# Binder substitutions against a Clostridium GGDEF domain

The site on this GGDEF domain-containing protein from Clostridium poses a problem of mixed chemistry: a binder must cover aliphatic and aromatic side chains while accommodating the charged and polar groups among them. The starting design is a 63-residue minibinder with three helices.

Target sequence: MHFLCDIDDFKNVNDKYGHECGDMILEKIANIIQKLVEGIGYAARWGGEEILILSENKYIDAYVLGEQIRKKIEDAAFSYEGEVISITITIGIGEVKDFLTREAILIADKNLYIGKRNGKNIVIK

Starting binder: SEERKRRERRAFREYLDNLDYVSPNKGDQERFKEMMMEMFEEALNEYGVTMEQFIMLIRMMLR

Modelled complex:
């Protein structure tokens, strides 16, 4: 089973408090996730603000684990320059094999095309 | 073709080698890579996906 975690309103945090604050929040969230999945799953940063969790433990209820992660992050006290910052995440739960369809692959290909057209396919020295 | 599939496997393996892993434990990192390679192999063999399509499919789990 797979969990894709995305930090809610992270752009707003970076805009208000700066990227150093955002980086600190990301690091703390990653550490929370690592502790919660230790021995039952494996995690990597999948994008700038996304964390992918893989678990092969079939005895763990995916929703229970996802709620434990969400709740732990919601309850964590994030503090930056004397200010308390509330952070939440959104977690998608599923199996990649359930998304392996020709229709889903065409949608993924379209999403890749949109990204390249917006200048991401540019080499900058 | 089998040559294209070999190129996609090498590309994805290299991508996985360069991820920012949450755990500093090398065994945990290797297990993550093994699980991802197994899933990619299935998608590659069944649907002929590129590495980029597979990465996008994973991101679409939140959509």
């Amino acid at each position: 089973m797979h969990f894709l975690c995305d930090i809610d309103d992270f752009k707003n945090v970076n805009d208000k408090y700066g990227h150093e604050c955002g980086d600190m929040i990301l690091e703390k969230i990653a550490n929370i996730i690592q502790k919660l999945v230790e021995g039952i799953g494996y995690a990597a940063r999948w994008g700038g603000e996304e964390i992918l969790i893989l678990s092969e433990n079939k005895y763990i209820d995916a929703y229970v684990l996802g709620e434990q992660i969400r709740k732990k992050i919601e309850d964590a006290a994030f503090s930056y320059e004397g200010e308390v910052i509330s952070i939440t995440i959104t977690i998608g739960i599923g199996e990649v094999k359930d998304f392996l369809t020709r229709e889903a692959i065409l949608i993924a290909d379209k999403n890749l095309y949109i990204g390249k057209r917006n200048g991401k396919n540019i080499v900058i020295k | 073709s089998e040559e294209r599939k070999r190129r996609e496997r090498r590309a994805f393996r290299e991508y996985l080698d360069n991820l920012d892993y949450v755990s500093p434990n090398k065994g945990d990192q290797e297990r993550f890579k093994e699980m991802m390679m197994e899933m990619f192999e299935e998608a590659l063999n069944e649907y002929g996906v590129t590495m980029e399509q597979f990465i996008m499919l994973i991101r679409m789990m939140l959509r």

All structures and binding outcomes here are computed, not measured. Each mutant is compared with its parent, the best design up to that point. Substituted positions always belong to the binder.

## M36H and A43V

M36, in helix 2, rests against target W46, L52 and L54, while nearby binder A43 grazes target L100. The mutant is a far poorer predicted binder and is dropped. It has no reliable pose, so contacts cannot explain the loss, although a polar histidine plausibly suits this hydrophobic patch badly.

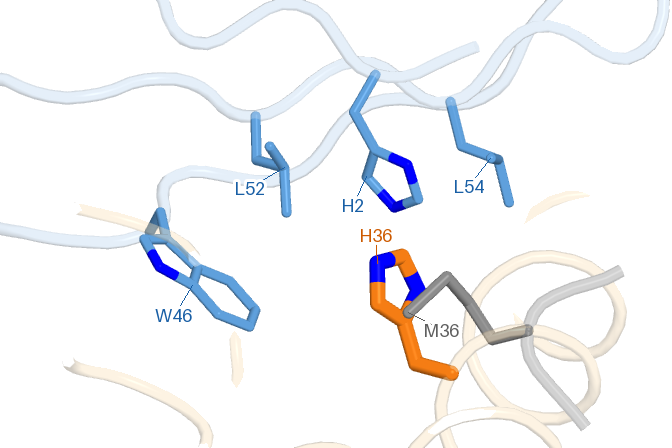
M36H beside target H2, W46, L52 and L54, with the old side chain gray, the new one orange and target residues blue. Dashes in these pictures mark polar contacts in a single prediction; the text counts only contacts that most of the models share.

## M56L

M56, in helix 3, lies against target A108, N111 and L112. Predicted binding is about the same with leucine, and the parent stays. Leucine makes no steady target contact, suggesting that the methionine's packing contributes little.

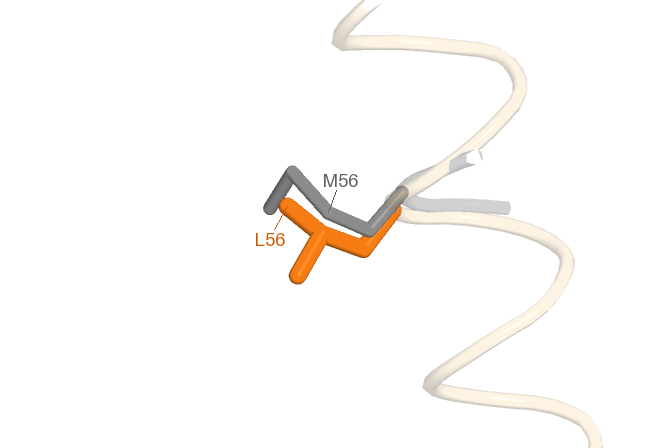
M56L, with the old binder overlaid on the new pose and no target residue near enough to draw.

## D28E and Y47F

In helix 2, D28 touches target Y42, while Y47 contacts target L100, R102 and I105 and hydrogen-bonds to the L100 backbone. The mutant is a comparable predicted binder and is not kept. Both replacements retain the packing, and phenylalanine adds target T101, so the lost hydrogen bond appears dispensable here.

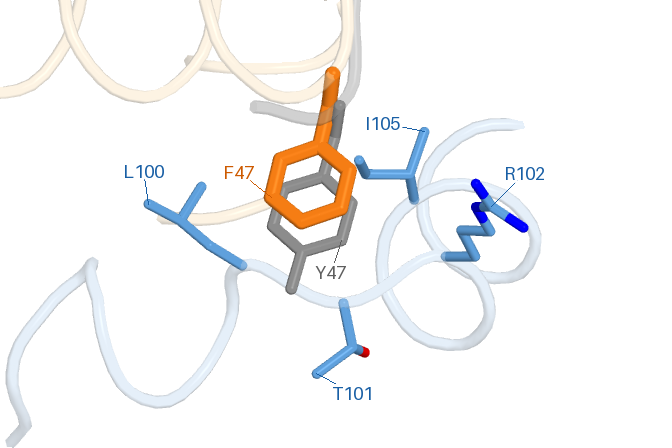
Y47F with target L100, T101, R102 and I105.

## Y15F and D28T

Y15, in helix 1, leans on target W46, and D28 on target Y42. Predicted binding is essentially unchanged, so the parent remains. Each new residue keeps its partner, suggesting that neither the hydroxyl nor the charge is essential.

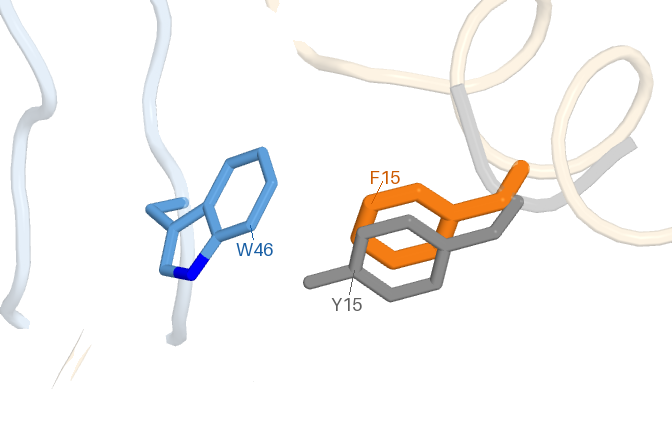
Y15F with target W46.

## V22A and R31A

Loop residue V22 contacts target A30, Q34, A43 and A44. R31, in helix 2, touches target Y42 and forms a salt bridge with target E56. The mutant is neither a better nor a poorer predicted binder and is set aside. Position 22 loses target A44 but keeps its backbone hydrogen bond to target A43. The salt bridge disappears, though new packing elsewhere may compensate.

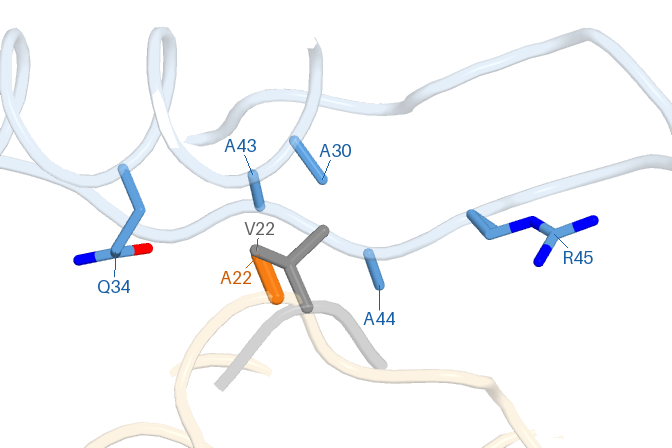
V22A with target A30, Q34, A43, A44 and R45.

## E52M

E52, in helix 3, touches target L112. Methionine yields a similar predicted binder and is not adopted. It only brushes that leucine, so its hydrophobicity probably goes unused.

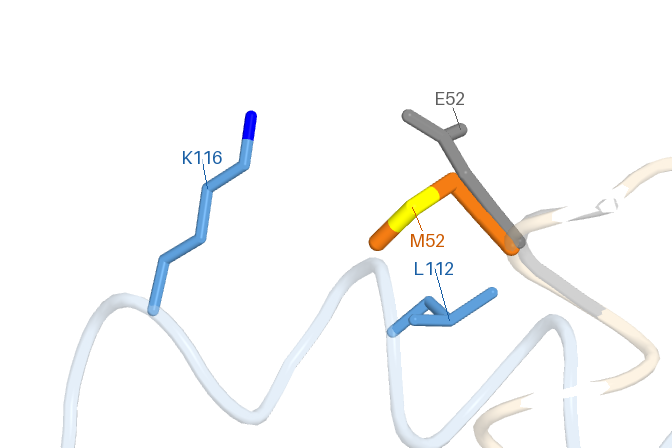
E52M with target L112 and K116.

## E52D

The same glutamate, beside target L112, is shortened to aspartate. Predicted binding stays level, and the parent is retained. Aspartate preserves the contact, and the two mutants together suggest a tolerant position.

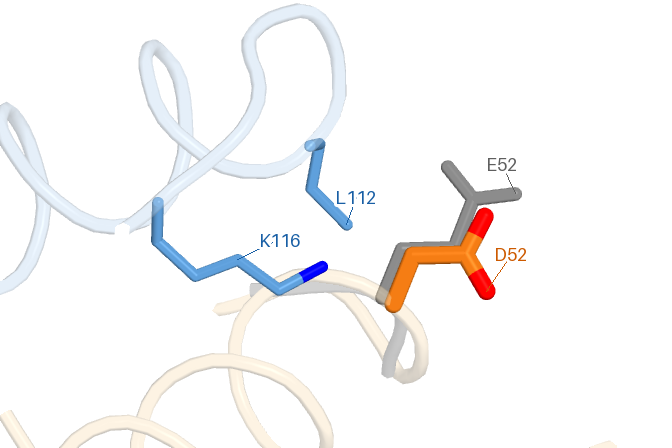
E52D with target L112 and K116.

## M56E

Glutamate replaces the methionine that lies against target A108, N111 and L112. This mutant is a better predicted binder and becomes the parent. Glutamate still packs against target A108 and N111 and now hydrogen-bonds to N111. That polar pairing, which neither methionine nor leucine makes, likely explains the gain.

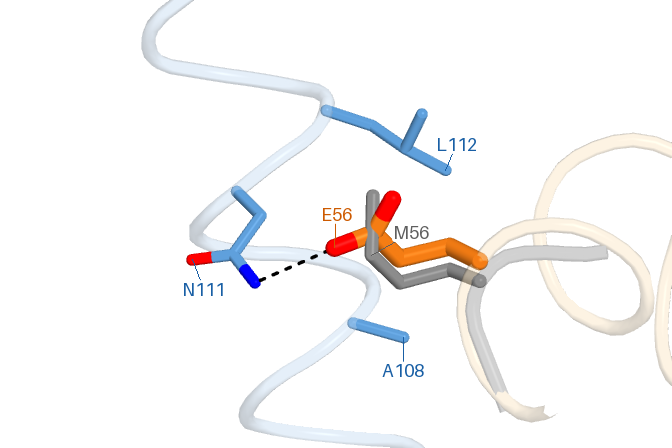
M56E with target A108, N111 and L112.

## M35K and R59T

M35, in helix 2, covers target Y42, L54, S55 and E56. R59, in helix 3, forms a salt bridge with target E50 and packs and hydrogen-bonds at target W46. The result is a poorer predicted binder, which is discarded. Lysine gives up the packing and takes over binder R31's salt bridge to target E56. Threonine hydrogen-bonds to target W46 but loses E50. Either exchange could be responsible.

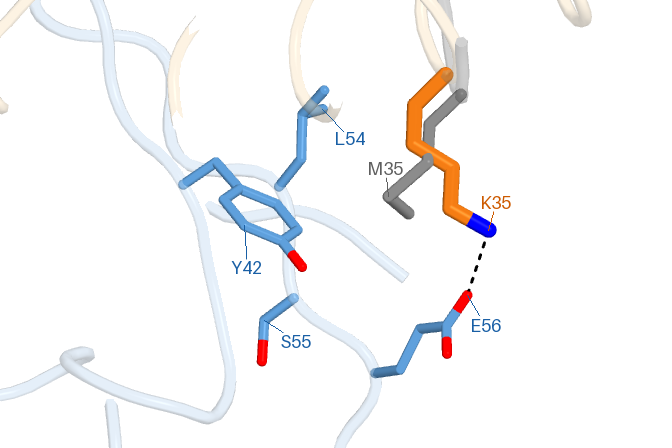
M35K with target Y42, L54, S55 and E56.

## S23H and M36D

Loop residue S23 skims target Q34 and A43, and M36 covers target W46, L52 and L54. A far poorer predicted binder results, and the parent stands. No dependable pose emerges. Burying aspartate's charge among hydrophobic groups is a likely cause, though S23H is not tested alone.

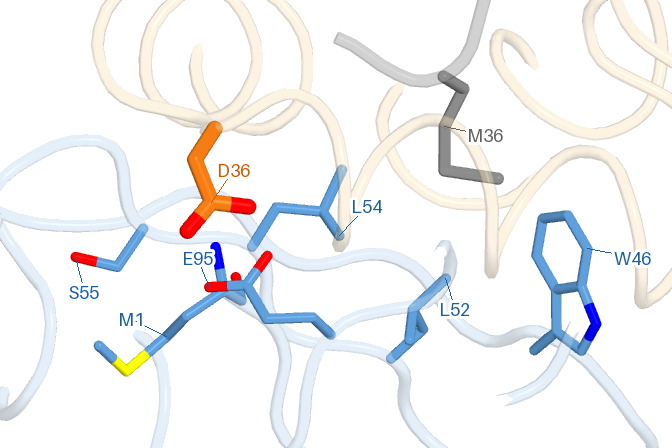
M36D, overlaid on the parent's pose, with target M1, W46, L52, L54, S55 and E95.

## V22F and M36L

V22 sits against target A30, Q34, A43 and A44, and M36 against target W46, L52 and L54. Together the substitutions give a better predicted binder, and both are carried forward. Phenylalanine keeps valine's contacts and extends to target I33, R45 and I51, while leucine retains target W46 and L54. Fuller packing by the ring may help, but the two contributions cannot be separated.

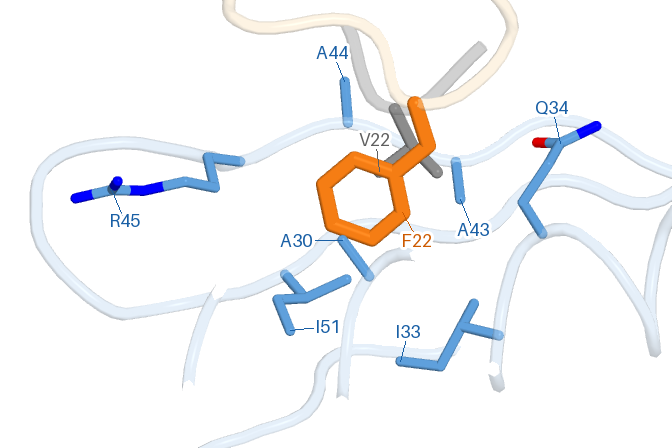
V22F with target A30, I33, Q34, A43, A44, R45 and I51.

## F32V and M60F

F32, in helix 2, spans target Y42, A43, A44, L52 and L54. M60, in helix 3, meets target A104, I107 and A108. The mutant is a much poorer predicted binder and is rejected. Valine reaches only target Y42, whereas the new phenylalanine keeps methionine's contacts and adds target F99. An underfilled position 32 is a plausible cause, though binder E56 also loses its hydrogen bond.

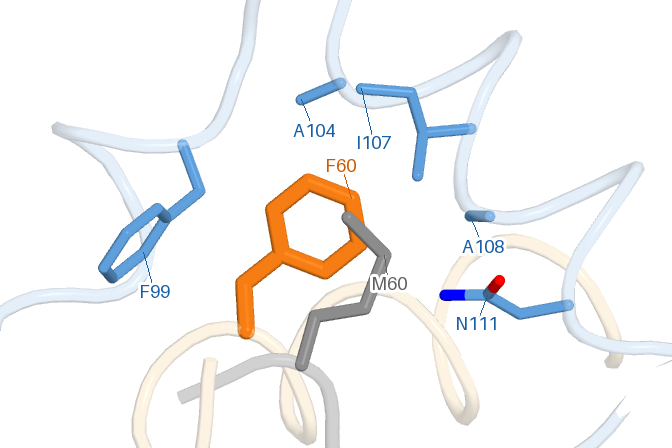
M60F with target F99, A104, I107, A108 and N111.

## D28M and L62V

D28 touches target Y42, and L62, late in helix 3, contacts target L4 and I91. This pair makes a poorer predicted binder and is not kept. Methionine retains target Y42, but valine loses target I91. Since position 28 accepted other residues, the shorter reach at 62 is the likelier explanation.

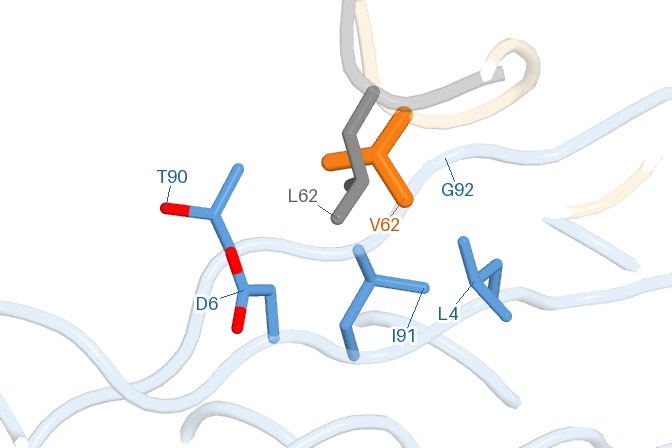
L62V with target L4, D6, T90, I91 and G92.

## L57Y and M60I

In helix 3, L57 contacts target A104, I105 and A108, and M60 contacts target A104, I107 and A108. The mutant is a poorer predicted binder, leaving the parent in place. Tyrosine packs against target F99 and I105 and hydrogen-bonds to the F99 backbone, while isoleucine merely grazes target D109. Both leave the target's alanines, suggesting a worse fit along that helix.

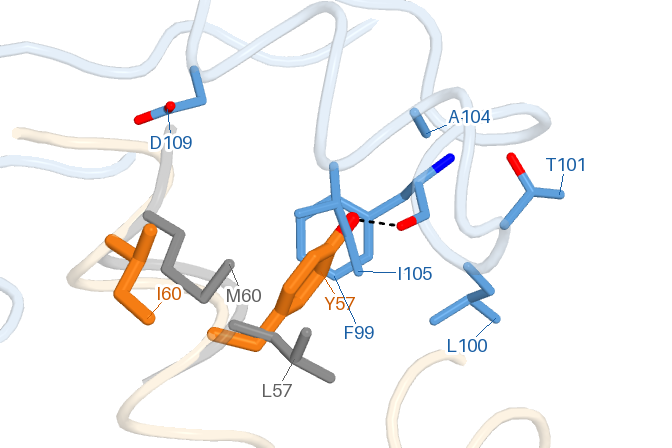
L57Y and M60I with target F99, L100, T101, A104, I105 and D109, the old binder overlaid on the new pose.

## Y21S and R59L

Loop residue Y21 rests on target A44, and R59 forms a salt bridge with target E50. The outcome is a far poorer predicted binder, and neither substitution is retained. Serine instead hydrogen-bonds to target Y42, and leucine touches target W46. Both mutants lacking R59 fare worse, which points to its salt bridge, although each carries another substitution.

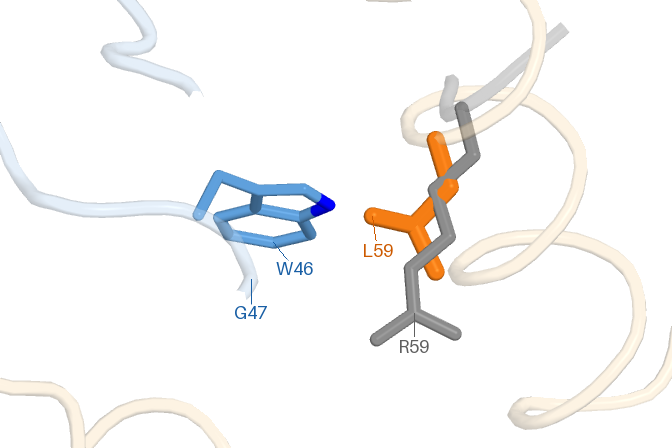
R59L with target W46 and G47, the old binder overlaid on the new pose.

## A43N and Y47K

Binder A43 touches target L100, while Y47 contacts target L100, T101 and I105 and hydrogen-bonds to the L100 backbone. The parent stays, as the mutant is a poorer predicted binder. Those contacts vanish, asparagine hardly reaches target R102, and lysine puts a positive charge near that arginine. Lost packing and repulsion probably both contribute.

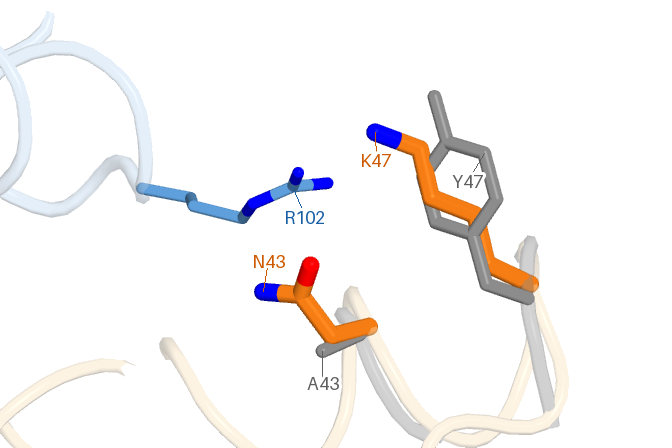
Y47K and A43N with target R102, the old binder overlaid on the new pose.

## F12A and L36K

F12, in helix 1, touches target W46, and L36 contacts target W46 and L54. The mutant is a far poorer predicted binder and is discarded. Its pose is too uncertain to interpret. Lysine may be costly to bury, like histidine and aspartate here, but losing the ring at position 12 could also matter.

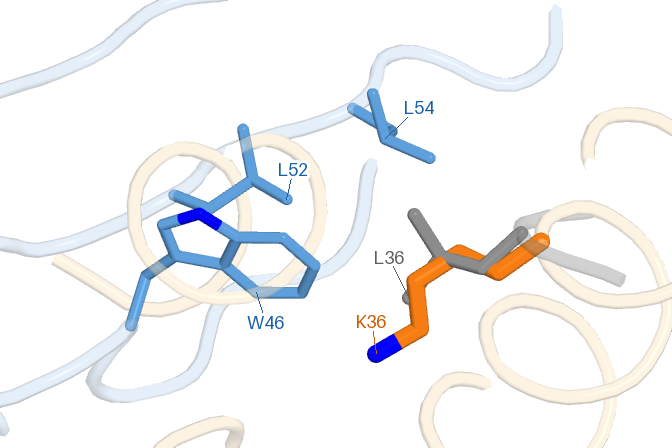
L36K, overlaid on the parent's pose, with target W46, L52 and L54.

## Y15F and F32M

Y15 packs against target W46 and hydrogen-bonds to the target G47 backbone. F32 spans target Y42, A43, A44, L52 and L54. The mutant is a better predicted binder and replaces the parent. Both new residues keep the packing, though the hydrogen bond goes. Binder D20 regains a salt bridge with target R45, and binder L36 reaches target L52, but both changes also occur in poorer mutants. Flexible methionine may fit better, yet the contacts do not settle the cause.

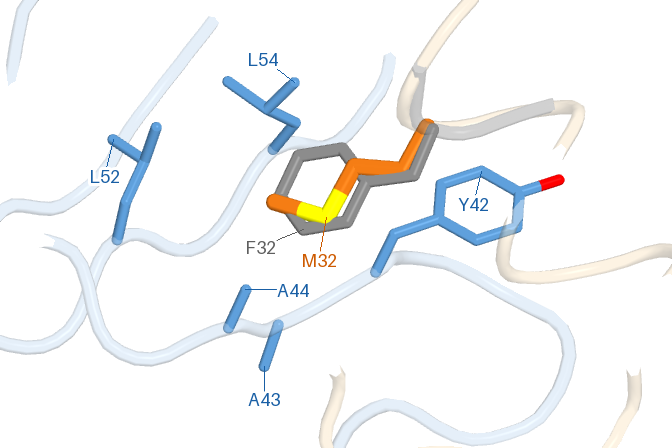
F32M with target Y42, A43, A44, L52 and L54.

## The resulting design

The best design carries Y15F, V22F, F32M, M36L and M56E. It is a far better predicted binder than the starting design, and its interface is modelled with confidence.

Final binder: SEERKRRERRAFREFLDNLDYFSPNKGDQERMKEMLMEMFEEALNEYGVTMEQFIELIRMMLR

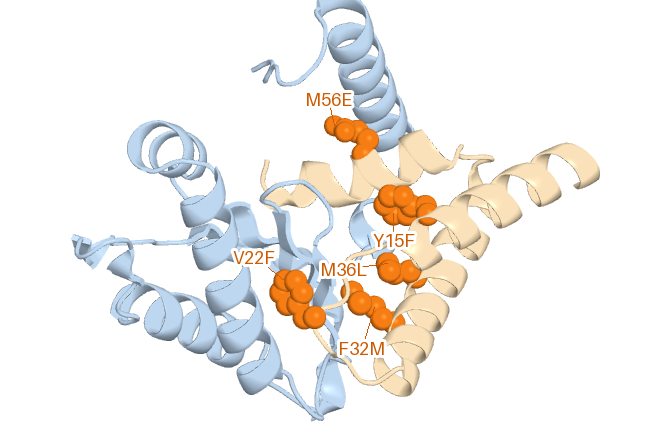
The final complex, with the target pale blue, the binder pale orange and side chains that differ from the start as orange spheres.

## What the predictions favor

The predictions favor hydrophobic coverage of target W46, L52 and L54, with a long side chain at binder position 32, leucine at 36 and aromatic rings at 12 and 15. They also favor phenylalanine at 22, reaching target I33 and I51, and an aromatic residue at 47. Binder L57 and M60 suit the target helix around A104 and A108, and binder L62 reaches target I91.

Polar groups are favored where they find partners: binder E56 with target N111, and binder R59 with target E50. Binder positions 28 and 52 appear tolerant. Although the evidence comes from paired substitutions, the predictions argue against polar or charged residues at binder position 36, lysine at 35 or 47, valine at 32 or 62, and loss of the arginine at 59.